The site on this beta-lactamase-like protein from Monoglobus posed a problem of mixed chemistry. Built mostly from loops, it placed nonpolar side chains and exposed backbone among acidic and basic residues, so a binder had to cover greasy surface without leaving polar groups buried and unpaired.

Target sequence: MIIKRLILGPVATNCYIFLDEDSKEAAVIDPSADHESILNLIKENGYKLKKIFLTHGHYDHIGGLSGLLEAEPEAKVYAHEKSAEVLGEPRVNLSGELGRKEETFKADIALKDGDIIPFGKDEFKVIYTPGHTIDGICLVIDGKVFCGDTIFRFSVGRTDFPTGDMSQEVQSIKTKIMPFDDSVRLYPGHGEPTTVGDERRGNPYLR

Starting nanobody (VHH): EVQLVESGGGLVQAGGSLRLSCVASGITSSNDFMAWYRQPPGNERDWVATIFGSNVMYADSVKGRFTVSRDNAKNTLYLQMNSLEPEDTATYYCWDFWTRIWGQGTLVTVSS

Folding the sequences together gives this model.
């Protein structure tokens, strides 16, 4: 399995692309912008987009979604079951503020904490981590944690947007993420990768 | 405490050039993740460009005319604006992602 990162959009949002070499299927986490660059990477290498995962419903993580679905209508959108409250309301998904017009979005598949979604010989495991938003999740695959805006290198997701809650954010990180081994790598929605160990020792929000 | 101070705004004729500066002071993090935004008179704030490490992204309306650069020794972000048009008239702000701080802005007026 090949994992690629594209940095896309006005707030440099990490878009992660997963390529299964055996099936030639692709998955995407957070199609943040520039759906053409996402599609070019997938199609030029002979892959077919099958799964789109949303770590949460903020526009800077989903701004390329409509273009991807127009080009690949068979692709399925996976998001936490609470995502309807975020995706379906422009004031909550921030499309008016972060985009140029108010939009609504929807997922095809509602995820719950602990769900397992097959991808080739691997699997995405869902961890429910609310706090930045009510619909926030992390995805575990290949021993790596894709954590959206739950935790950043030496920071955490802001909690002053609609559905945000700082106490919930810290609780999610401490109870769901920090129990991983020190060497486990964290791949955030913004910025560079980190490790569980580095964040346990040095993240000022986790004292 | 981090502060961002923009400068270099002013009046310029259409087709002209300006260079804006954004000086970061009181640094508590790297300034490797910053952006330029602008607010035209009577309108909402629009994204112009973002720099993150060696990656630079531009709004379509400014591609090929505007260039972002950084001088890390001076903690200064630059916006080189060429081939200015009246539609570029706005207050220009710099923004730091990690601290979530905006500058006070610098006014650019492009006359025909």
């Amino acid at each position: 399995m090949i994992i690629k990162r594209l940095i896309l959009g006005p707030v440099a949002t990490n878009c992660y692309i997963f390529l299964d070499e055996d099936s030639k299927e692709a998955a995407v986490i957070d199609p943040s912008a520039d759906h053409e660059s996402i599609l070019n990477l997938i199609k030029e290498n002979g892959y077919k987009l099958k799964k789109i995962f949303l770590t949460h419903g903020h526009y800077d993580h989903i701004g390329g979604l409509s273009g991807l679905l127009e080009a690949e209508p068979e692709a399925k959108v996976y998001a936490h079951e609470k995502s309807a409250e975020v995706l379906g309301e422009p004031r909550v998904n921030l499309s008016g503020e972060l985009g140029r017009k108010e939009e609504t979005f929807k997922a095809d598949i509602a995820l719950k904490d602990g769900d397992i979604i097959p991808f080739g010989k691997d699997e995405f495991k869902v961890i429910y981590t609310p706090g930045h938003t009510i619909d926030g999740i992390c995805l575990v695959i290949d021993g790596k944690v894709f954590c959206g805006d739950t935790i950043f290198r030496f920071s955490v997701g802001r909690t002053d947007f609609p559905t945000g809650d700082m106490s919930q954010e810290v609780q999610s990180i401490k109870t769901k993420i920090m129990p991983f081994d020190d060497s486990v790598r964290l791949y955030p929605g913004h910025g560079e990768p980190t490790t569980v160990g580095d964040e346990r020792r040095g993240n000022p929000y986790l004292r | 405490e981090v502060q961002l101070v923009e400068s270099g705004g002013g009046l310029v004729q259409a087709g002209g050039s300006l260079r804006l500066s954004c000086v970061a002071s009181g640094i508590t993090s790297s300034n490797d993740f910053m952006a330029w935004y602008r607010q035209p008179p009577g309108n909402e704030r629009d994204w112009v460009a973002t720099i993150f490490g060696s990656n630079v992204m531009y709004a379509d309306s400014v591609k090929g005319r505007f260039t972002v650069s950084r001088d890390n020794a001076k903690n200064t972000l630059y916006l080189q604006m060429n081939s200015l048009e009246p539609e570029d008239t706005a207050t220009y702000y710099c923004w730091d992602f990690w601290t979530r701080i905006w500058g006070q802005g610098t006014l650019v007026t492009v006359s025909s």

All structures, and every judgment that a change raised or lowered binding, were computed rather than measured. Numbering is sequential along each chain and follows no antibody scheme.

## Trial 1: F33I and W98Q

Swapped into the starting design, F33I and W98Q sharply impaired predicted binding. Binder F33, in CDR1, had rested against target V11 and A12, and binder W98, in CDR3, against target F152 and G191. The variant could not be placed reliably, and neither change could be singled out.

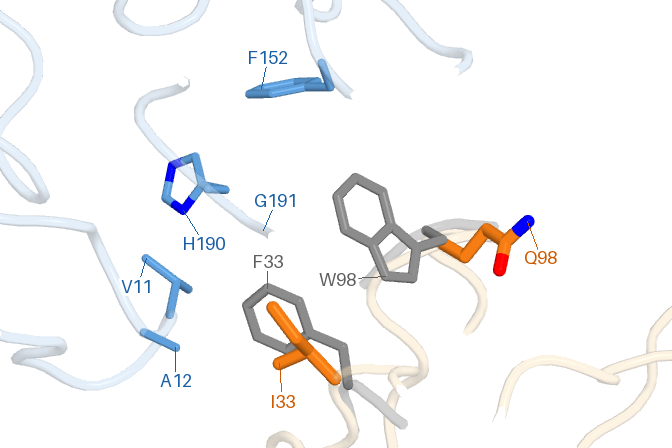
F33I and W98Q overlaid on the earlier pose, with old side chains gray, new ones orange, and target V11, A12, F152 and G191 blue. These views use one predicted model apiece and draw its polar contacts as dashes; the discussion ignores those that don't recur across predictions.

## Trial 2: F52H

With F52H installed, the nanobody was predicted to be a far inferior binder. In CDR2, F52 had touched target I7, A12, G191 and E192. No dependable pose emerged; with its neighbours unchanged, the smaller, more polar histidine may have filled that space poorly.

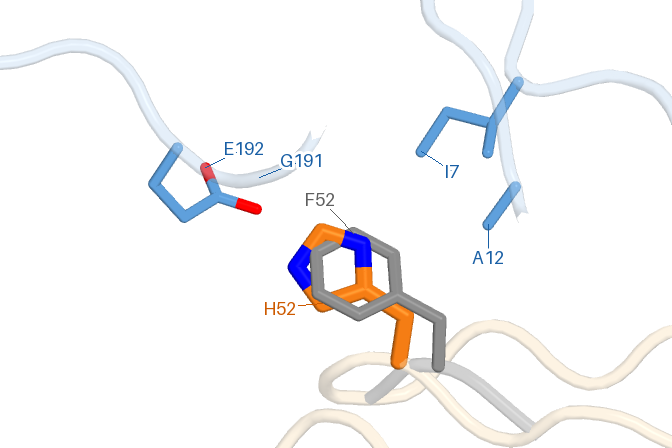
F52H with target I7, A12, G191 and E192.

## Trial 3: M57V and R100W

M57V with R100W seemed to hurt predicted binding. Binder M57, in CDR2, had contacted target A12, while binder R100, in CDR3, lay against the likewise positive target R158. Removing that possible repulsion did not make the pair favorable, and an uncertain pose left the loss unexplained.

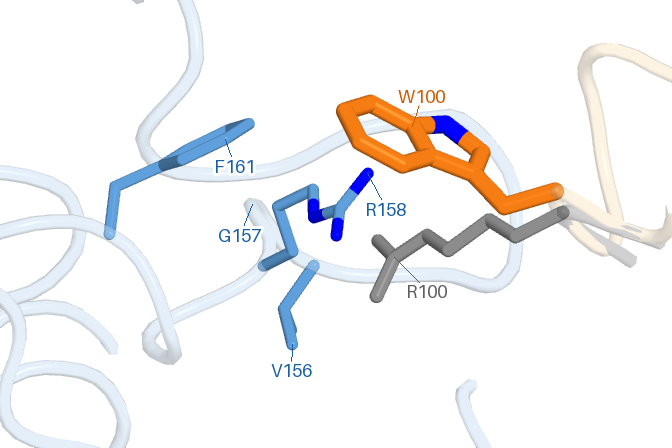
R100W overlaid on the earlier pose, near target R158 and F161.

## Trial 4: F33R and F97Y

F33R with F97Y appeared to impair modelled binding severely. The first brought charge beside nonpolar target V11 and A12; the second added a hydroxyl to the CDR3 ring lying on target H190. Either group might have been costly to bury, but no reliable complex was available to check.

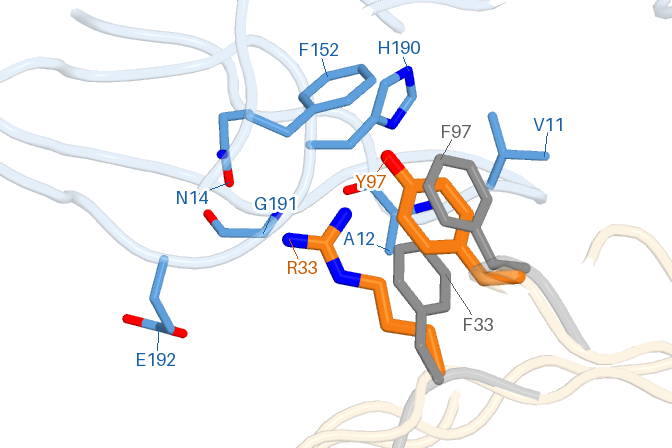
F33R and F97Y overlaid on the earlier pose, near target V11, A12 and H190.

## Trial 5: W98S

The binder with W98S was expected to bind far less avidly than the running best, and its placement was unresolved. Serine could hardly replace an indole spanning target F152 and G191, suggesting that the starting arrangement relied on that coverage.

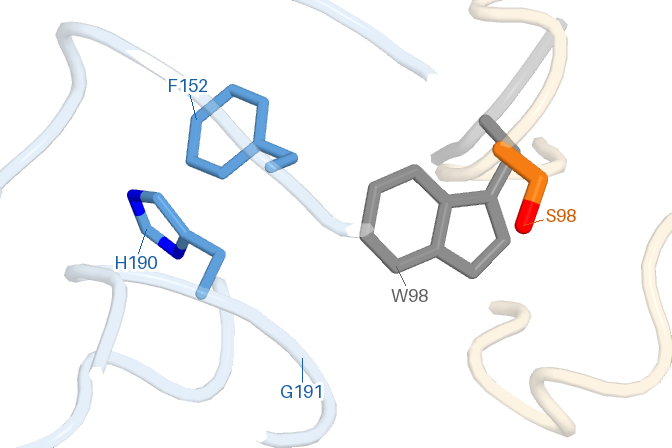
W98S with target F152, H190 and G191.

## Trial 6: F33Y

In the model, F33Y rendered the binder less sticky toward the target. It added only a hydroxyl to the ring beside target V11 and A12, yet no trustworthy pose remained. Extra length or polarity probably suited this patch poorly. The starting design stayed the running best.

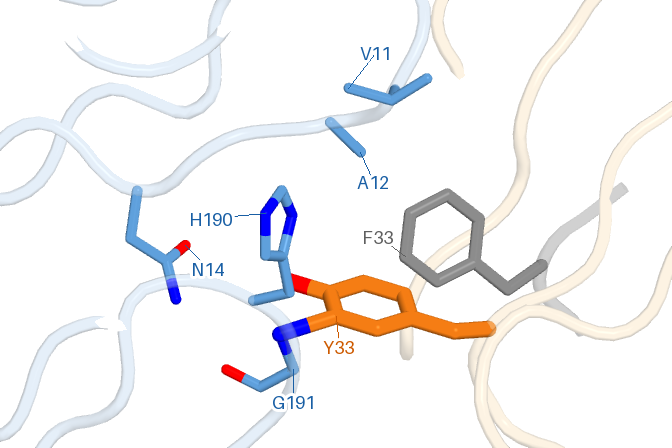
F33Y with target V11, A12, N14 and H190.

## Trial 7: F33I and F52H

Swapped into the running best, F33I and F52H greatly boosted predicted binding, and both were carried forward. Binder I33 touched target A12 but no longer V11. Binder H52 retained target I7, A12 and G191 and now hydrogen-bonded to E192, which phenylalanine could not do. Binder F97 gained target V11, and binder W98 moved from target G191 to H190.

F52H had fared badly alone, as had F33I alongside W98Q. The smaller residue at 33 may have given histidine room to reach its polar partner.

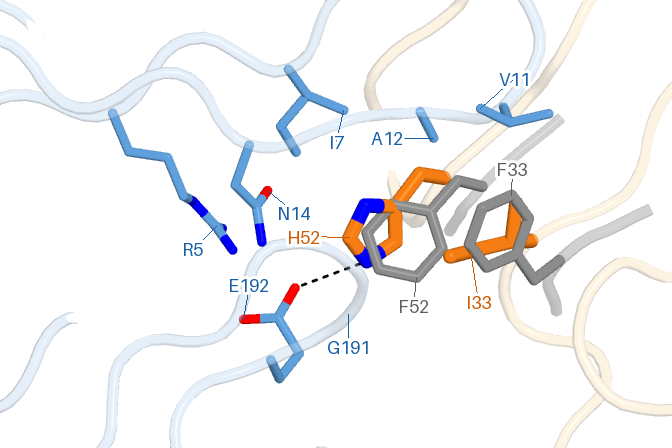
F33I and F52H with target I7, V11, A12, G191 and E192.

## Trial 8: M57V

With M57V installed, the nanobody was predicted to be a superior binder and became the running best. Valine touched the same target residues as methionine had by then, I7, L8 and A12, but the pose shifted, perhaps to accommodate its shorter reach. Binder N55 gained a hydrogen bond to target E192, binder I33 traded target A12 for V11, and binder H52 left target I7 and G191 for H190. This cast suspicion on R100W in trial 3, although the background differed.

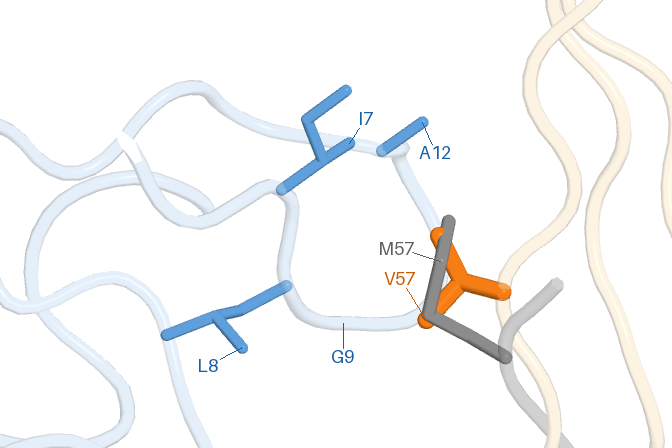
M57V with target I7, L8, G9 and A12.

## Trial 9: V57Y and R100I

V57Y with R100I seemed to hurt predicted binding badly. Binder V57 had fitted against target I7, L8 and A12, while binder R100 by now formed a salt bridge with target E97 and touched F161. Crowding by tyrosine and loss of the charge pair were both plausible, but no credible pose distinguished them.

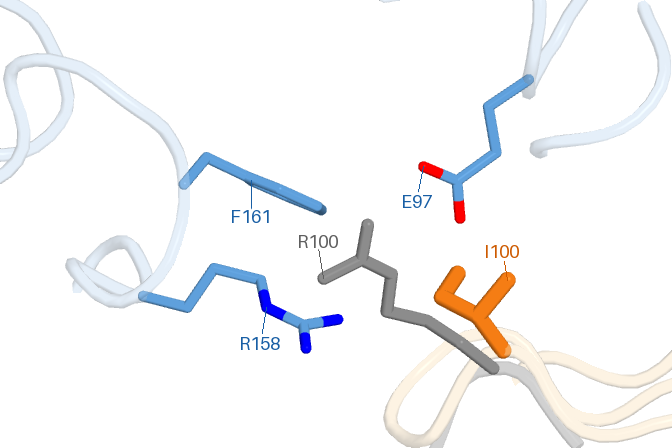
R100I overlaid on the earlier pose, near target E97, R158 and F161.

## Trial 10: D32H and W98D

D32H with W98D appeared to improve computed binding, and both were kept. Binder position 32, in CDR1, made no persistent contact before or after. Binder W98 had come to lie against target R158; aspartate gave up that packing but preserved the backbone hydrogen bond. Binder I33 gained target H190, and binder R100 added a salt bridge to target D160. Negative charge may have suited the surroundings of target R158, though neither change was tested alone.

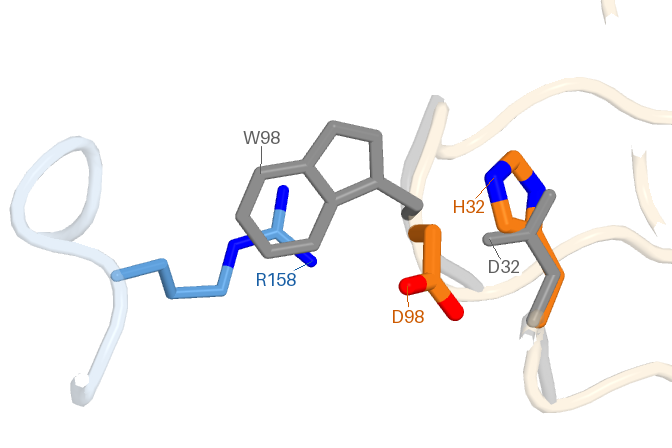
D32H and W98D with target R158.

## Trial 11: D98P and R100F

The binder with D98P and R100F was expected to bind less avidly than the running best. Proline maintained the backbone hydrogen bond to target R158. Phenylalanine lay against target E97, L98 and F161, but the salt bridges to E97 and D160 were gone. Binder F97 also lost its hydrogen bond to target R158 and its contact with F161. The new packing apparently could not repay these losses.

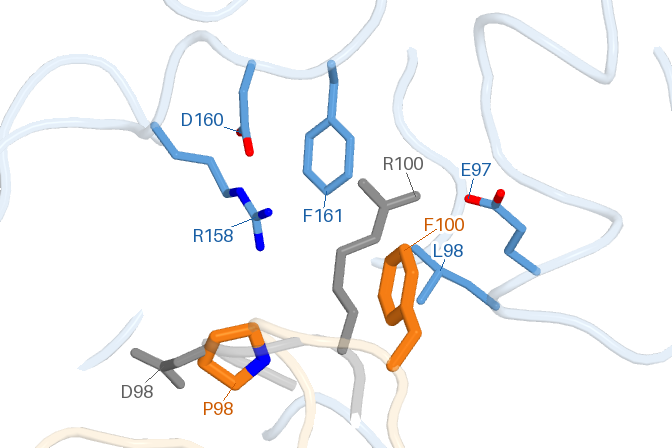
D98P and R100F with target E97, L98, R158, D160 and F161.

## Trial 12: I33E

I33E rendered the modelled binder much less sticky. Glutamate still touched target V11 but lost H190. In CDR3, W95 and F97 both came away from target L98, and F97 from target F161 too. A carboxylate against valine was probably costly to desolvate, and the disturbance seemed to spread across the interface.

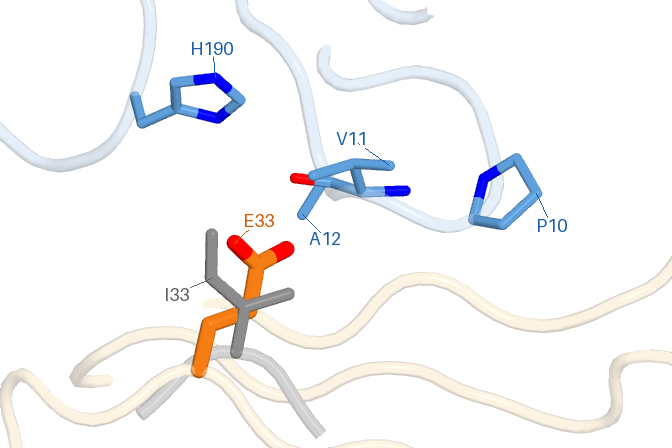
I33E with target P10, V11, A12 and H190.

## Trial 13: D98P and R100G

Introduced into the running best, D98P and R100G strongly impaired predicted binding. Proline only grazed target R158, and glycine kept none of arginine's contacts with target E97, D160 or F161. Binder I33 lost target H190, binder W95 and F97 lost target L98, and binder D60 approached the similarly negative target E36. Since trial 11 shared D98P, the steeper decline suggested that phenylalanine's packing at 100 had been worth something.

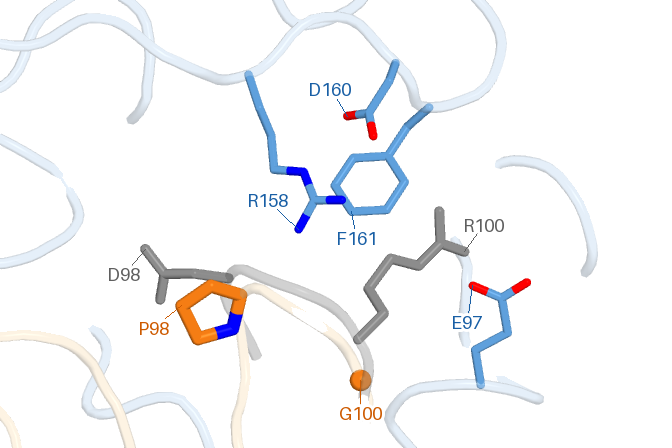
D98P and R100G with target E97, R158, D160 and F161.

## Trial 14: T50I

With T50I installed, the nanobody was computed to be a far poorer binder. In CDR2, T50 had both nestled against target P10 and hydrogen-bonded to its backbone. Isoleucine kept the branching but added bulk and lacked the hydroxyl. No settled pose was found, consistent with a need for a small hydrogen-bonding group here.

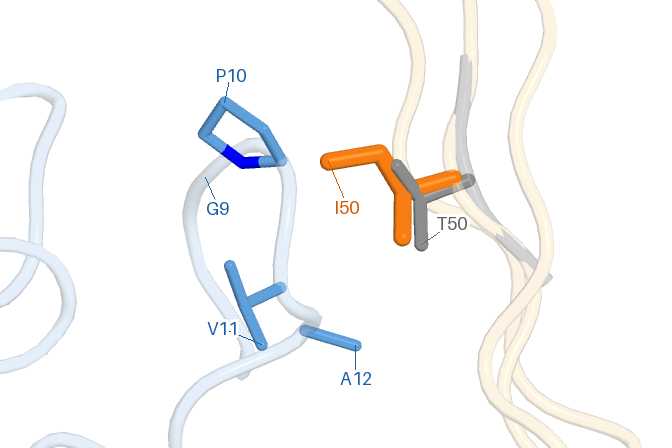
T50I overlaid on the earlier pose, near target G9, P10, V11 and A12.

## Trial 15: T50E and F97V

T50E with F97V seemed to hurt predicted binding greatly and left the pose uncertain. Glutamate put charge where threonine had met the backbone of target P10. Valine was probably too short to replace binder F97, which had spanned target V11, L98 and F161 while making a backbone hydrogen bond to R158. The two effects could not be separated.

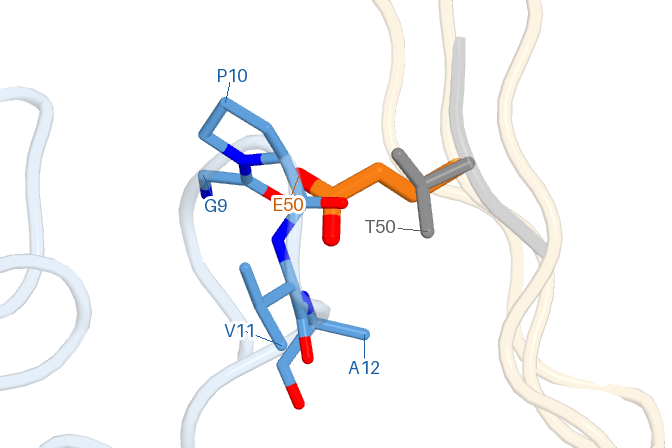
T50E overlaid on the earlier pose, near target G9, P10, V11 and A12.

## Trial 16: T50I and F97Y

T50I with F97Y appeared to weaken modelled binding drastically, again without a reliable complex. Tyrosine's hydroxyl might have sat poorly among target V11, L98 and F161. However, T50I alone had already caused a large loss, so little could be learned about tyrosine.

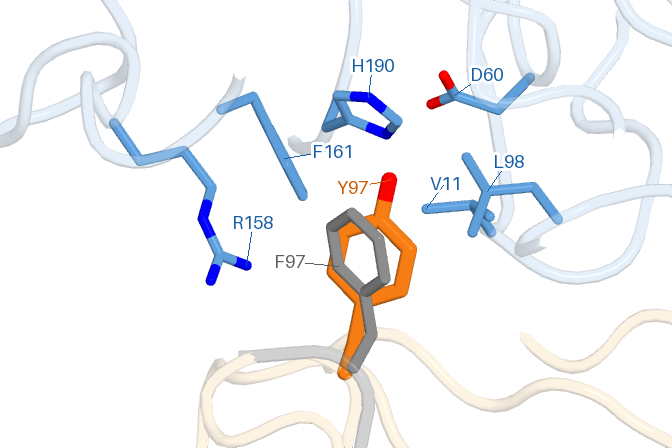
F97Y overlaid on the earlier pose, near target V11, L98, R158 and F161.

## Trial 17: T50D and F97L

The binder with T50D and F97L was expected to bind much less avidly than the running best, and could not be positioned with confidence. Aspartate was near threonine in size but offered no hydroxyl to target P10. Leucine stayed nonpolar but lacked the broad ring that had reached target V11, L98 and F161. Either or both could have been responsible.

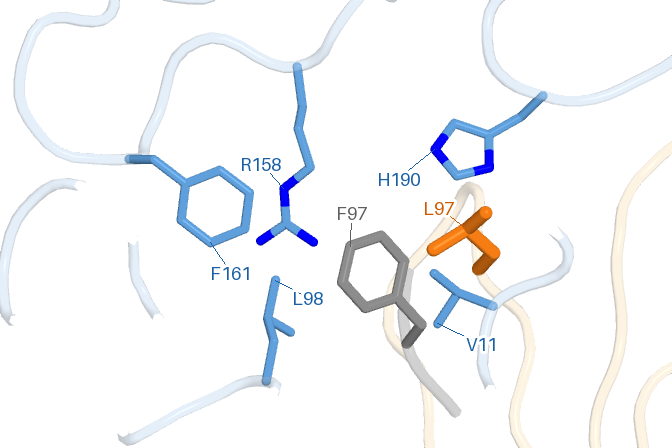
F97L with target V11, L98, R158 and F161.

## The overall best

The best design came from trial 10. It carried D32H, F33I, F52H, M57V and W98D, and was predicted to bind far better than the start, with a confidently modelled interface.

Final sequence: EVQLVESGGGLVQAGGSLRLSCVASGITSSNHIMAWYRQPPGNERDWVATIHGSNVVYADSVKGRFTVSRDNAKNTLYLQMNSLEPEDTATYYCWDFDTRIWGQGTLVTVSS

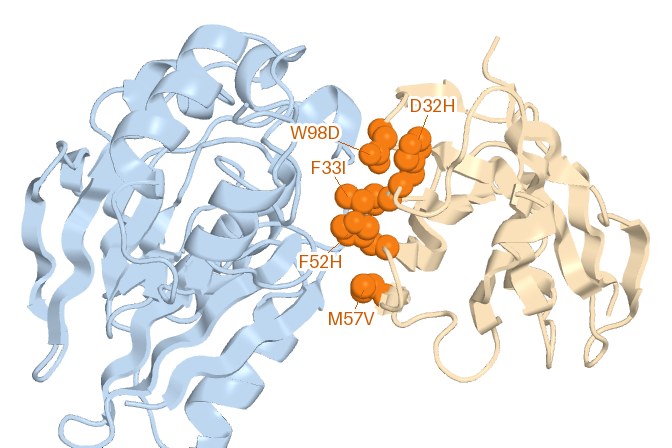
The final complex, with the target pale blue, the binder pale orange, and side chains that differ from the start as orange spheres.

## What the target wants

The predictions favored compact nonpolar side chains along the target's I7 to A12 stretch: binder I33 on target V11, and binder V57 on target I7, L8 and A12. Binder T50 supplied a hydrogen bond to the backbone of target P10, with framework W47 packed alongside. Binder H52 was favored together with I33 and ended against target H190, while binder N55 bonded to target E192.

In CDR3, they favored keeping F97 among target V11, L98 and F161, although it was never changed alone, and R100 paired with target E97 and D160. Binder position 98 seemed to need bulk in the starting pose but later accepted aspartate, keeping a backbone hydrogen bond to target R158. Framework E44 and D46 formed salt bridges with the target's own R100, but were not varied.

The predictions disfavored charge or tyrosine at binder position 33 and every replacement tried for T50, as did all the pairs that removed binder F97 or R100. They also argued against discarding a change too early, since the same histidine was harmful alone and part of a large gain once position 33 was smaller.